Client: The target is thiol peroxidase, a bacterial protein. I have two sequences to work from.
Target sequence: MNTVTFKGTTMHLSGNQPAVGQKAPDFTLTATDMSPKGLKDFAGKVLVLVSVPSLDTPVCDMEVRRFNKEAAALSDKVRIVAVSCDLPFAQARWCGAAGVSAVQTLSDYKEANFGKAYGVLINELHLLARTIFVVAPDGTLAYSQIVPEVAHEPDYAAALEAVKKLA
Starting binder sequence: GEREYYERELERYADYAEEMEREGKLSEKQIDLAYEYGEELQEVFDNGDFKEMHKMLLKVFPQ

Here is the predicted structure of the unmutated complex.
């Protein structure tokens, strides 16, 4: 997939997405404490990467709150990470205001490392498309979903089913 | 106009960063980032690259 729409406007993605069944691309994202995080920090866990354009918007807020709620019912072997290009302190501001503690935020603000590696950076905005990737404990990409219209919510049930098969 | 709009956005960012620092909500590394980002915003503003400035502001202030 090389395009998405944002409120009906065609936007171009930075590249091709990784294929399910292959090694998930690595990344370097910035945590709220400014430490770098990559795939190795989640080794042995089922990693759910949820990318959003901006946390402090209605659809992103609803999506991450939904995953935060669902995390309580999932195995402690599952890690849910929200990825956005928001600056790390802007992510922290949102998390504090939203009361979100089960979902970790990681920032792709610096060089869009994740967005480029996964082919989900919106070139026109330098923001991430709305996507879900599930990485198995061995680092294999097990599931992907790219929402064709960025302003729409993802299919939560399909993503959560994929997670439950692995945990 | 456009330049006047982005001048106000630059001021808004500076006020936001100072308030966050004053309230003790930023670690030392986050303070460094906040002021470094402000310097980059100022440079982009001075060059008149408002398309780039818009993208930078989206990472702090949602639209």

Consultant: Everything said here about structure or binding is computed by a model; no experiment has checked any of it.

Client: Start with Leu58→Arg + Val60→Ala, both in the binder's third helix. In the starting design, Leu58 rests against the target's Leu127 and Val60 against the target's Leu87. Is this double replacement likely to make the binder stickier toward the target?

Consultant: No, likely far less sticky, so the starting design remains the baseline. Arg58 still reaches Leu127, but Ala60 only grazes Leu87 and its neighbours. Lys59, between them, loses its contact with Leu87 and its side-chain hydrogen bond to the backbone of Tyr109. A likely reason is that a charge and a smaller side chain together weaken a greasy contact, though the pair can't be separated.

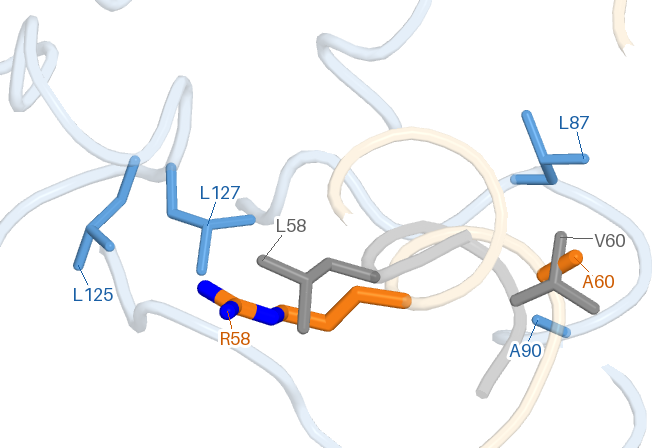
Close-up of binder Leu58→Arg and Val60→Ala near target Leu87, Ala90, Leu125 and Leu127, with old side chains gray, new ones orange and target residues blue. Only one of the repeated predictions is pictured each time, with dashes for its possible hydrogen bonds; the discussion ignores those that don't recur across predictions.

Client: Next, Leu33→Lys, in the second helix. Leu33 sits among the target's Met34, Pro88, Phe89 and Tyr109. Does it help or hurt?

Consultant: It hurts, by prediction, and the baseline stays. Lys33 keeps Met34, Phe89 and Tyr109 but loses Pro88, and the neighbouring Gln30 lets go of Met34. Val60 picks up Phe89, which doesn't make up the difference. Probably a positive charge is a poor substitute for an oily side chain in such a nonpolar spot.

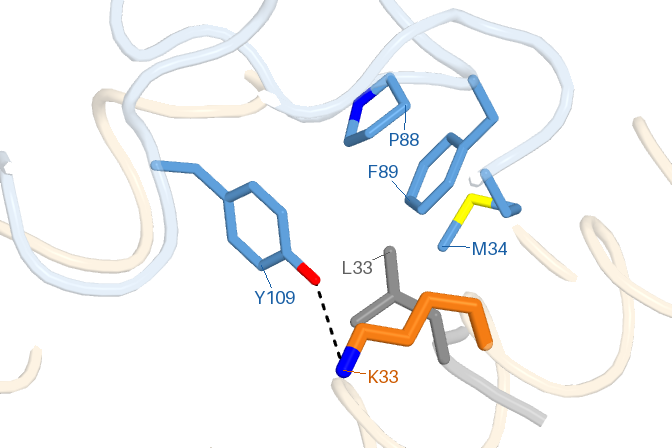
Close-up of binder Leu33→Lys near target Met34, Pro88, Phe89 and Tyr109.

Client: Now Tyr16→Leu + Lys55→Arg. Tyr16, in the first helix, lies against the target's Phe89 and Arg93; Lys55, in the third, touches the target's Leu125. Claim: this mutant is a better binder than the baseline. Agree or disagree?

Consultant: Disagree; it is predicted to bind far worse, and the baseline holds. The model no longer places the mutant reliably on the target, so there are no new contacts to read. Leu16 lacks the aromatic ring and hydroxyl of Tyr, which may matter beside Phe89 and Arg93. Lys55→Arg keeps the positive charge, but its share of the loss is unknown.

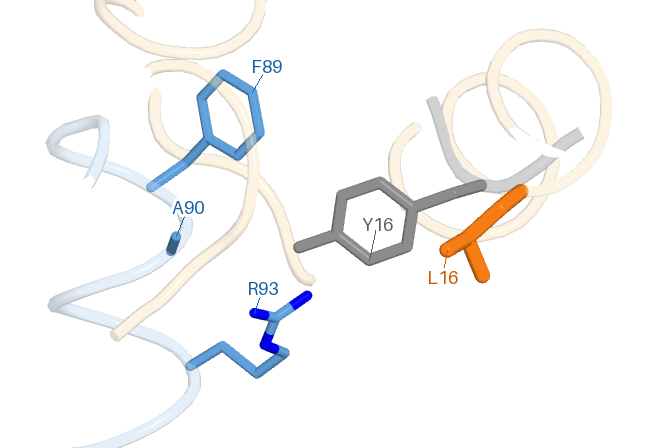
Close-up of binder Tyr16→Leu, laid onto the earlier design's pose, near target Phe89, Ala90 and Arg93.

Client: Back to position 33 with Leu33→Ala + Gln63→Leu. Leu33 has the four contacts already described, while Gln63, at the chain's end, has no steady one. Does this pair impair binding to the target?

Consultant: Yes, binding is predicted to be impaired, and the baseline is kept. Ala33 holds only Met34 and Phe89. Leu63 finds the target's Phe6, and both Tyr37 and Lys59 gain Tyr109, but Tyr16 loses Arg93. The shorter Ala may simply cover less of the greasy surface. Because Gln63 changes too, this isn't a clean test of Ala33.

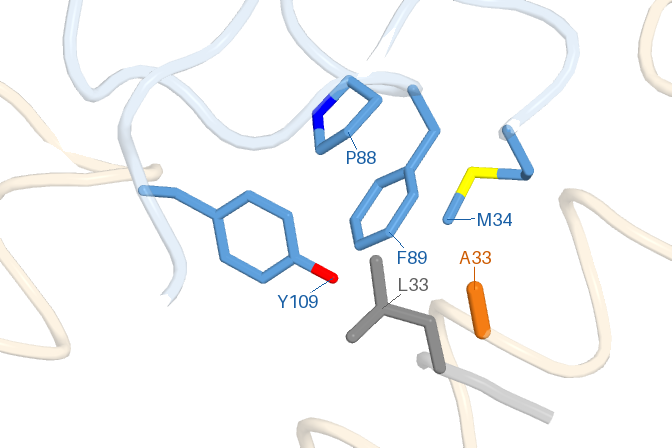
Close-up of binder Leu33→Ala near target Met34, Pro88, Phe89 and Tyr109.

Client: Take Lys29→Asn alone. Lys29, early in the second helix, touches the target's Met34. Tighter or looser binding after that?

Consultant: Neither, really: the prediction is about equal, and the baseline is not replaced. Asn29 still touches Met34. Swapping a charged side chain for a shorter, neutral polar one seems to matter little here, which suggests that the charge of Lys29 isn't essential.

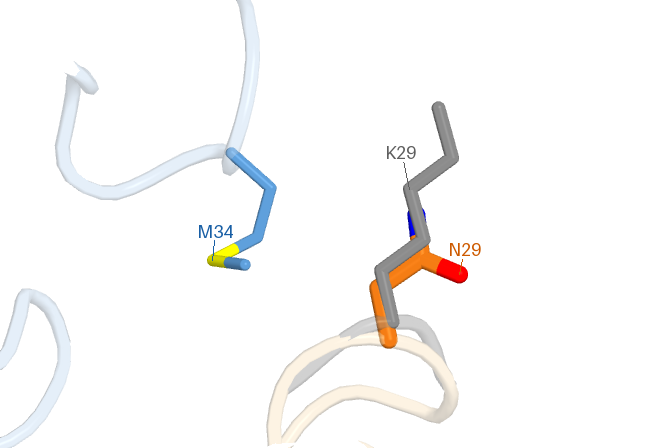
Close-up of binder Lys29→Asn near target Met34.

Client: Then Lys29→Trp + Val60→Leu. Lys29 touches Met34, and Val60 lies against Leu87, both on the target. Is this mutant likely to be stickier?

Consultant: No, likely far less sticky; the baseline is unchanged. The modelled complex loses its definition, so neither new side chain has a contact worth trusting. Both replacements are bulkier than what they replace, and one or both may not fit. The test can't say which.

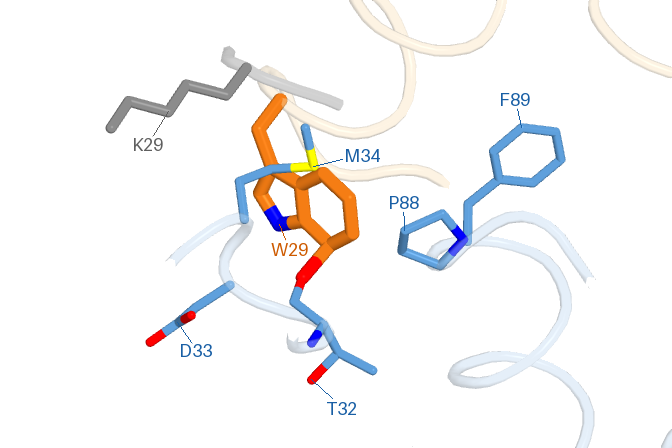
Close-up of binder Lys29→Trp near target Thr32, Asp33, Met34, Pro88 and Phe89.

Client: Consider Pro62→Ile, in the tail after the third helix. Pro62 rests on the target's Asp56. Does the replacement help or hurt?

Consultant: It hurts, and the predicted loss is large, so the baseline stands. Ile62 moves to the target's Ser54 and Thr57, while nearby Lys59 loses its contact with Leu87. Pro is unusually rigid, and a more flexible residue may hold the tail less well. That is tentative: the contacts alone don't account for so big a drop.

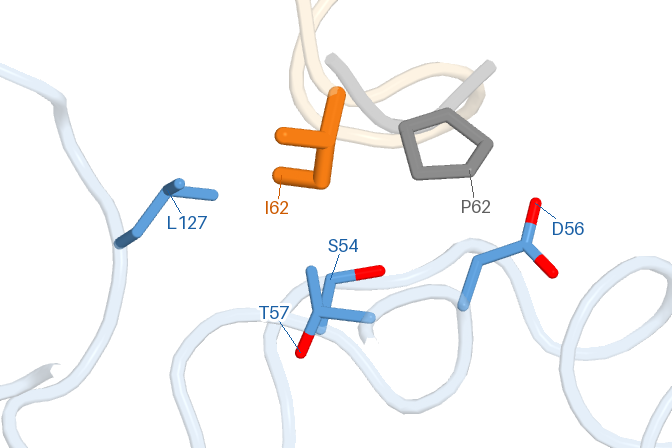
Close-up of binder Pro62→Ile near target Ser54, Asp56, Thr57 and Leu127.

Client: Next, Gln30→Leu + Gly38→Ala, both in the second helix. The side chain of Gln30 makes a hydrogen bond to the backbone of the target's Thr32 and also touches Met34. Gly38 has no steady target contact. Claim: this mutant is a better binder than the baseline. Agree or disagree?

Consultant: Agree; it is predicted to bind better, and both replacements are carried forward in a new baseline. Leu30 gives up the hydrogen bond but touches Thr32, Met34, Pro88 and Phe89. Tyr13 and Val60 also gain Phe89. An oily side chain plausibly suits this mostly nonpolar patch better than Gln does. Ala38 still touches nothing on the target; it could steady the helix, since Ala favors helices more than Gly, but its share is unproven.

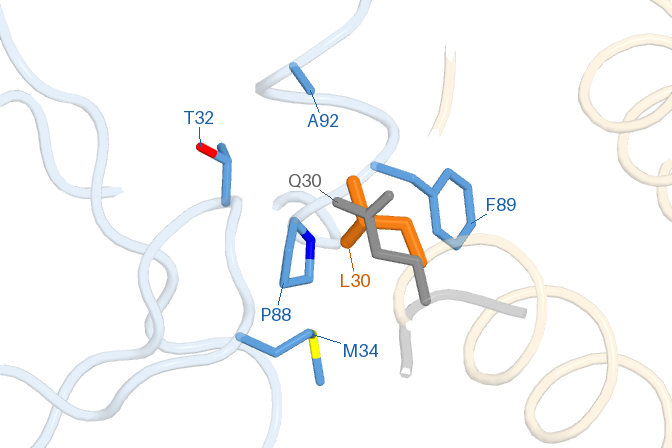
Close-up of binder Gln30→Leu near target Thr32, Met34, Pro88, Phe89 and Ala92.

Client: On that new baseline, try Glu23→Asp + Tyr37→Met. Glu23, in the first helix, forms a salt bridge with the target's Arg93, and Tyr37, in the second, lies on the target's Leu87. Does the pair impair binding?

Consultant: Yes, severely, according to the prediction, and the baseline is retained. The model can't settle on a bound arrangement. Asp keeps the negative charge on a shorter side chain, while Met is greasy but has no aromatic ring. Either change could weaken its contact, and the result doesn't say which matters more.

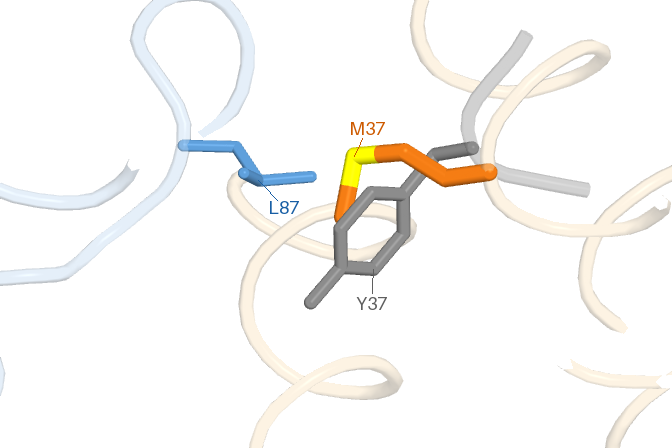
Close-up of binder Tyr37→Met, laid onto the earlier design's pose, near target Leu87.

Client: Now Ala34→Pro alone. Ala34 is in the middle of the second helix, against the target's Phe89. Tighter or looser?

Consultant: Much looser, by prediction, so the baseline carries on. No dependable docked structure comes out. Pro disrupts helices when placed inside them, and this helix carries several contact residues, so the likely damage is to the binder's shape rather than to one contact.

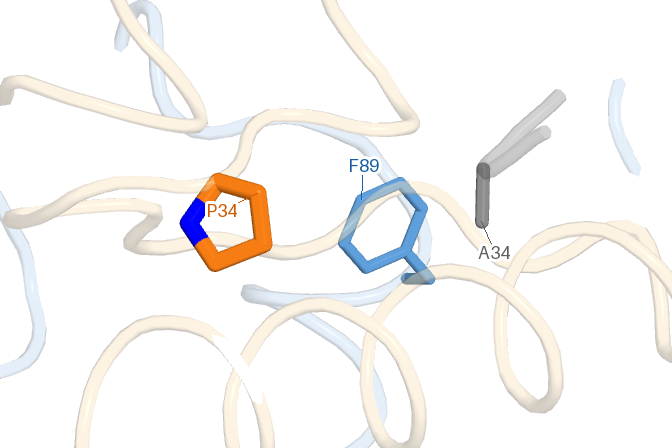
Close-up of binder Ala34→Pro, laid onto the earlier design's pose, near target Phe89.

Client: Let's revisit Leu33→Ala, this time by itself and with Leu30 and Ala38 in place. Leu33 still touches the target's Met34, Pro88, Phe89 and Tyr109. Is the mutant likely to be stickier?

Consultant: Yes, likely far stickier, and Ala33 joins the baseline. Ala33 itself keeps only Met34, and Lys29 loses that residue. Elsewhere, Tyr13 gains Leu87 and Tyr37 gains Tyr109. Perhaps a small residue at 33 lets its neighbours settle closer now that Leu30 covers Pro88 and Phe89. The earlier Ala33 mutant had Gln30 and also carried Leu63, so either difference could explain the contrast.

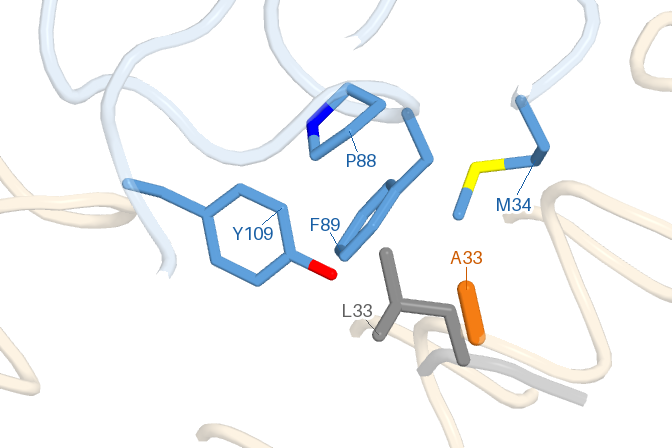
Close-up of binder Leu33→Ala near target Met34, Pro88, Phe89 and Tyr109.

Client: With Ala33 included, take Tyr13→Phe + Ser27→Asn. Tyr13, in the first helix, touches the target's Leu87 and Phe89; Ser27, in the loop before the second helix, has no steady contact. Does this help or hurt?

Consultant: It hurts badly in the prediction, and the baseline stays put. Phe13 keeps both of its contacts, Asn27 just brushes Thr32, and Lys29 regains Met34, but Val60 loses Leu87. Losing the Tyr hydroxyl may contribute, though the contacts don't show how, and Asn27 could equally be at fault.

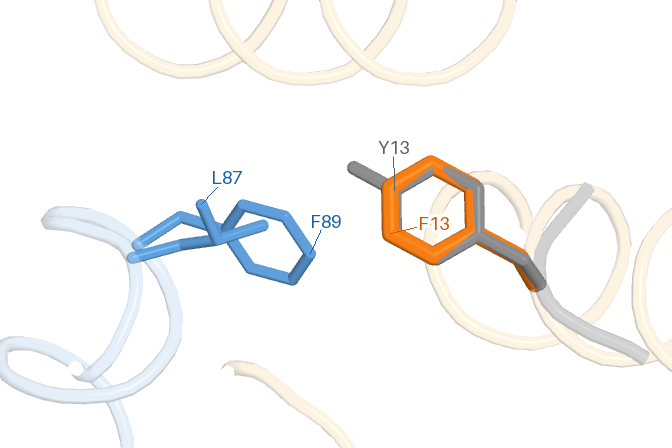
Close-up of binder Tyr13→Phe near target Leu87 and Phe89.

Client: Pair the same Tyr13→Phe with Ala34→Met instead. Tyr13 touches Leu87 and Phe89, and Ala34 touches Phe89, all on the target. Claim: this mutant is a better binder than the baseline. Agree or disagree?

Consultant: Disagree; it is predicted to bind worse, and the baseline remains. Phe13 and Met34 of the binder both touch Phe89, but Phe13 loses Leu87. Glu19 and Glu23 gain salt bridges with the target's Arg93, and Lys29 regains the target's Met34. Against that, Tyr16 loses its hydrogen bond to Arg93 and Tyr37 loses Tyr109. A larger residue at 34 may push neighbours out of place, but the two replacements can't be told apart.

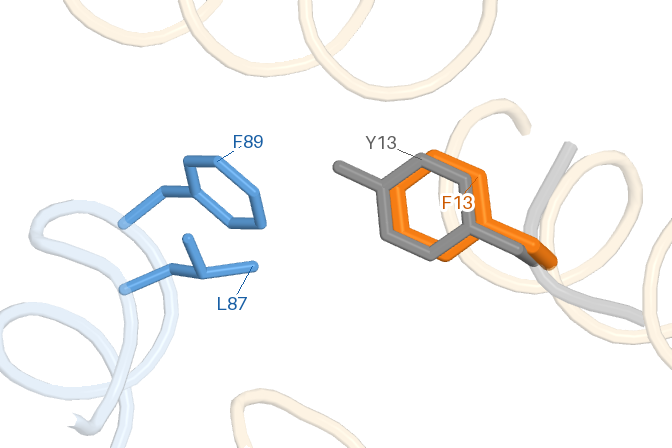
Close-up of binder Tyr13→Phe near target Leu87 and Phe89.

Client: Return to the third helix with Leu58→Lys + Val60→Thr. Leu58 now touches the target's Leu125 and Leu127, and Val60 touches Leu87 and Phe89. Is binding impaired?

Consultant: Yes, strongly, by prediction, and the baseline is not displaced. The mutant has no trustworthy modelled interface. Both replacements put polar character, one of them a charge, against nonpolar target residues, which is the likely problem. The blame can't be divided between them.

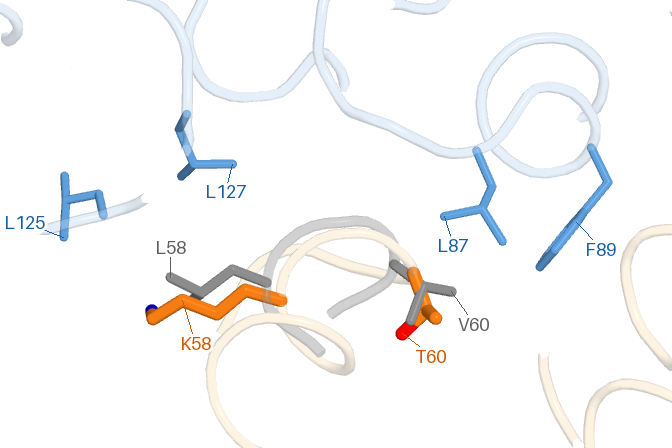
Close-up of binder Leu58→Lys and Val60→Thr near target Leu87, Phe89, Leu125 and Leu127.

Client: Next, Tyr37→Trp + Pro62→Asp. Tyr37 touches the target's Leu87 and Tyr109, and Pro62 touches Ser54, Asp56 and Thr57. Tighter or looser?

Consultant: Far looser, the model predicts, leaving the baseline as it was. The binder's placement becomes uncertain. Asp62 would bring a negative charge close to the target's own negative Asp56, a plausible source of repulsion. Trp37 is also bigger than Tyr and lacks its hydroxyl, so it may share the blame.

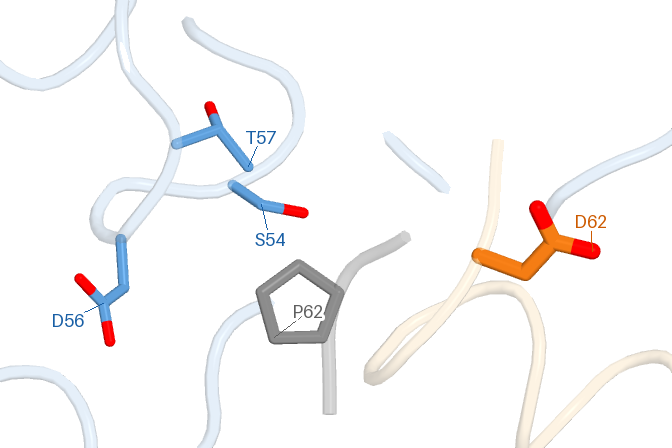
Close-up of binder Pro62→Asp, laid onto the earlier design's pose, near target Ser54, Asp56 and Thr57.

Client: Try Ala17→Ser, in the first helix, where Ala17 has no steady target contact. Is it likely to make the binder stickier?

Consultant: No, likely less sticky, and the baseline is kept. Ser17 touches nothing on the target either, and the only change is that Lys29 regains Met34. The contacts don't explain the loss. Ser favors helices less than Ala does, which might play a part.

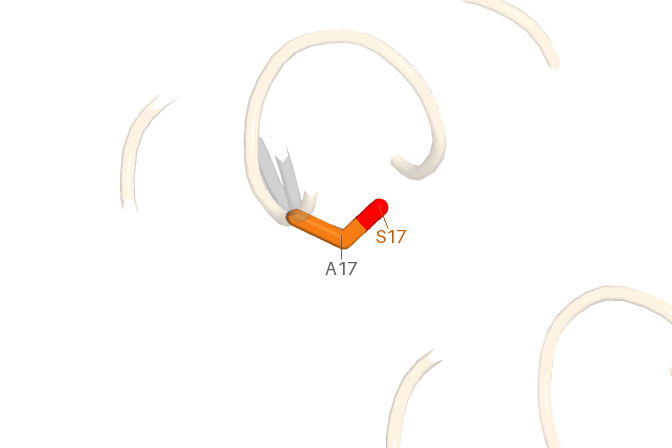
Close-up of binder Ala17→Ser, with no target residue close enough to be drawn.

Client: And Tyr16→Ile + Leu26→Arg? Tyr16 touches the target's Phe89 and Arg93 and has a hydrogen bond to Arg93. Leu26, in the loop between the first two helices, touches Phe89 and Ala92. Does the pair help or hurt?

Consultant: It hurts, with a large predicted loss, so the baseline is final. The mutant can't be docked with any certainty. Ile can't replace the aromatic ring or the hydrogen bond, and Arg26 would put a positive charge in a greasy contact near the target's positive Arg93. Either could be responsible.

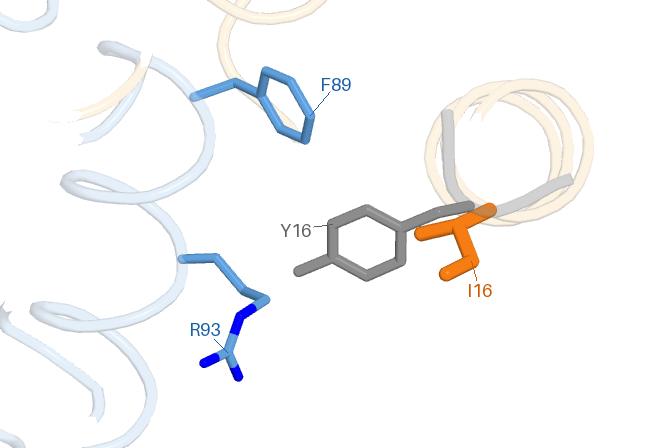
Close-up of binder Tyr16→Ile, laid onto the earlier design's pose, near target Phe89 and Arg93.

Client: Which design is the overall best, then?

Consultant: The one carrying Gln30→Leu, Gly38→Ala and Leu33→Ala, predicted to bind far better than the starting design.
Final binder sequence: GEREYYERELERYADYAEEMEREGKLSEKLIDAAYEYAEELQEVFDNGDFKEMHKMLLKVFPQ

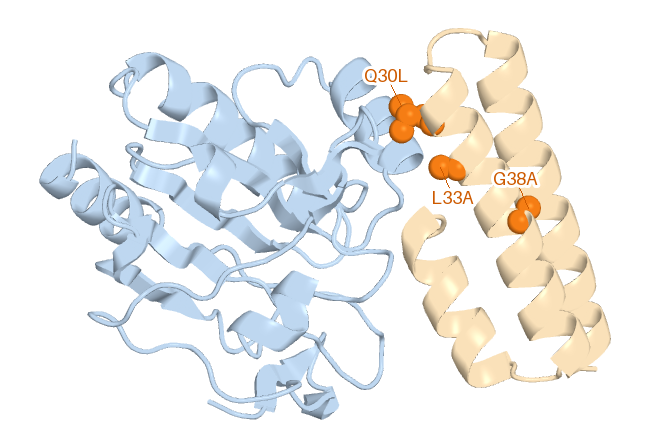
The whole final complex, with the target pale blue, the binder pale orange and the side chains that differ from the start shown as orange spheres.

Client: What does this target want from a binder?

Consultant: The predictions favor a mostly greasy surface centred on the target's Phe89 and Leu87. In the second helix, position 30 suits an oily side chain, here Leu, over Met34, Pro88 and Phe89. Position 33 favors small Ala once Leu30 is present, and Lys does poorly there. Position 34 also looks best small: Pro is very damaging, and Met does poorly alongside Phe13.

Tyr is the favored residue at 13, 16 and 37, where every replacement tried comes with a loss, though always as part of a pair. At 16 it offers both a ring for Phe89 and a hydrogen bond to Arg93. Leu26, Leu58 and Val60 supply nonpolar contact, and the pairs that alter them all fare much worse, so charge there looks risky. Lys59, never replaced, is worth keeping: its side chain bonds to the backbone of Tyr109, and its backbone pairs with that of Leu87.

Pro62 is best left alone, since Ile by itself costs a great deal. Lys29 tolerates Asn, but Trp is doubtful. Even Ala17, which touches nothing, is predicted to matter, so a position away from the interface isn't automatically free to change.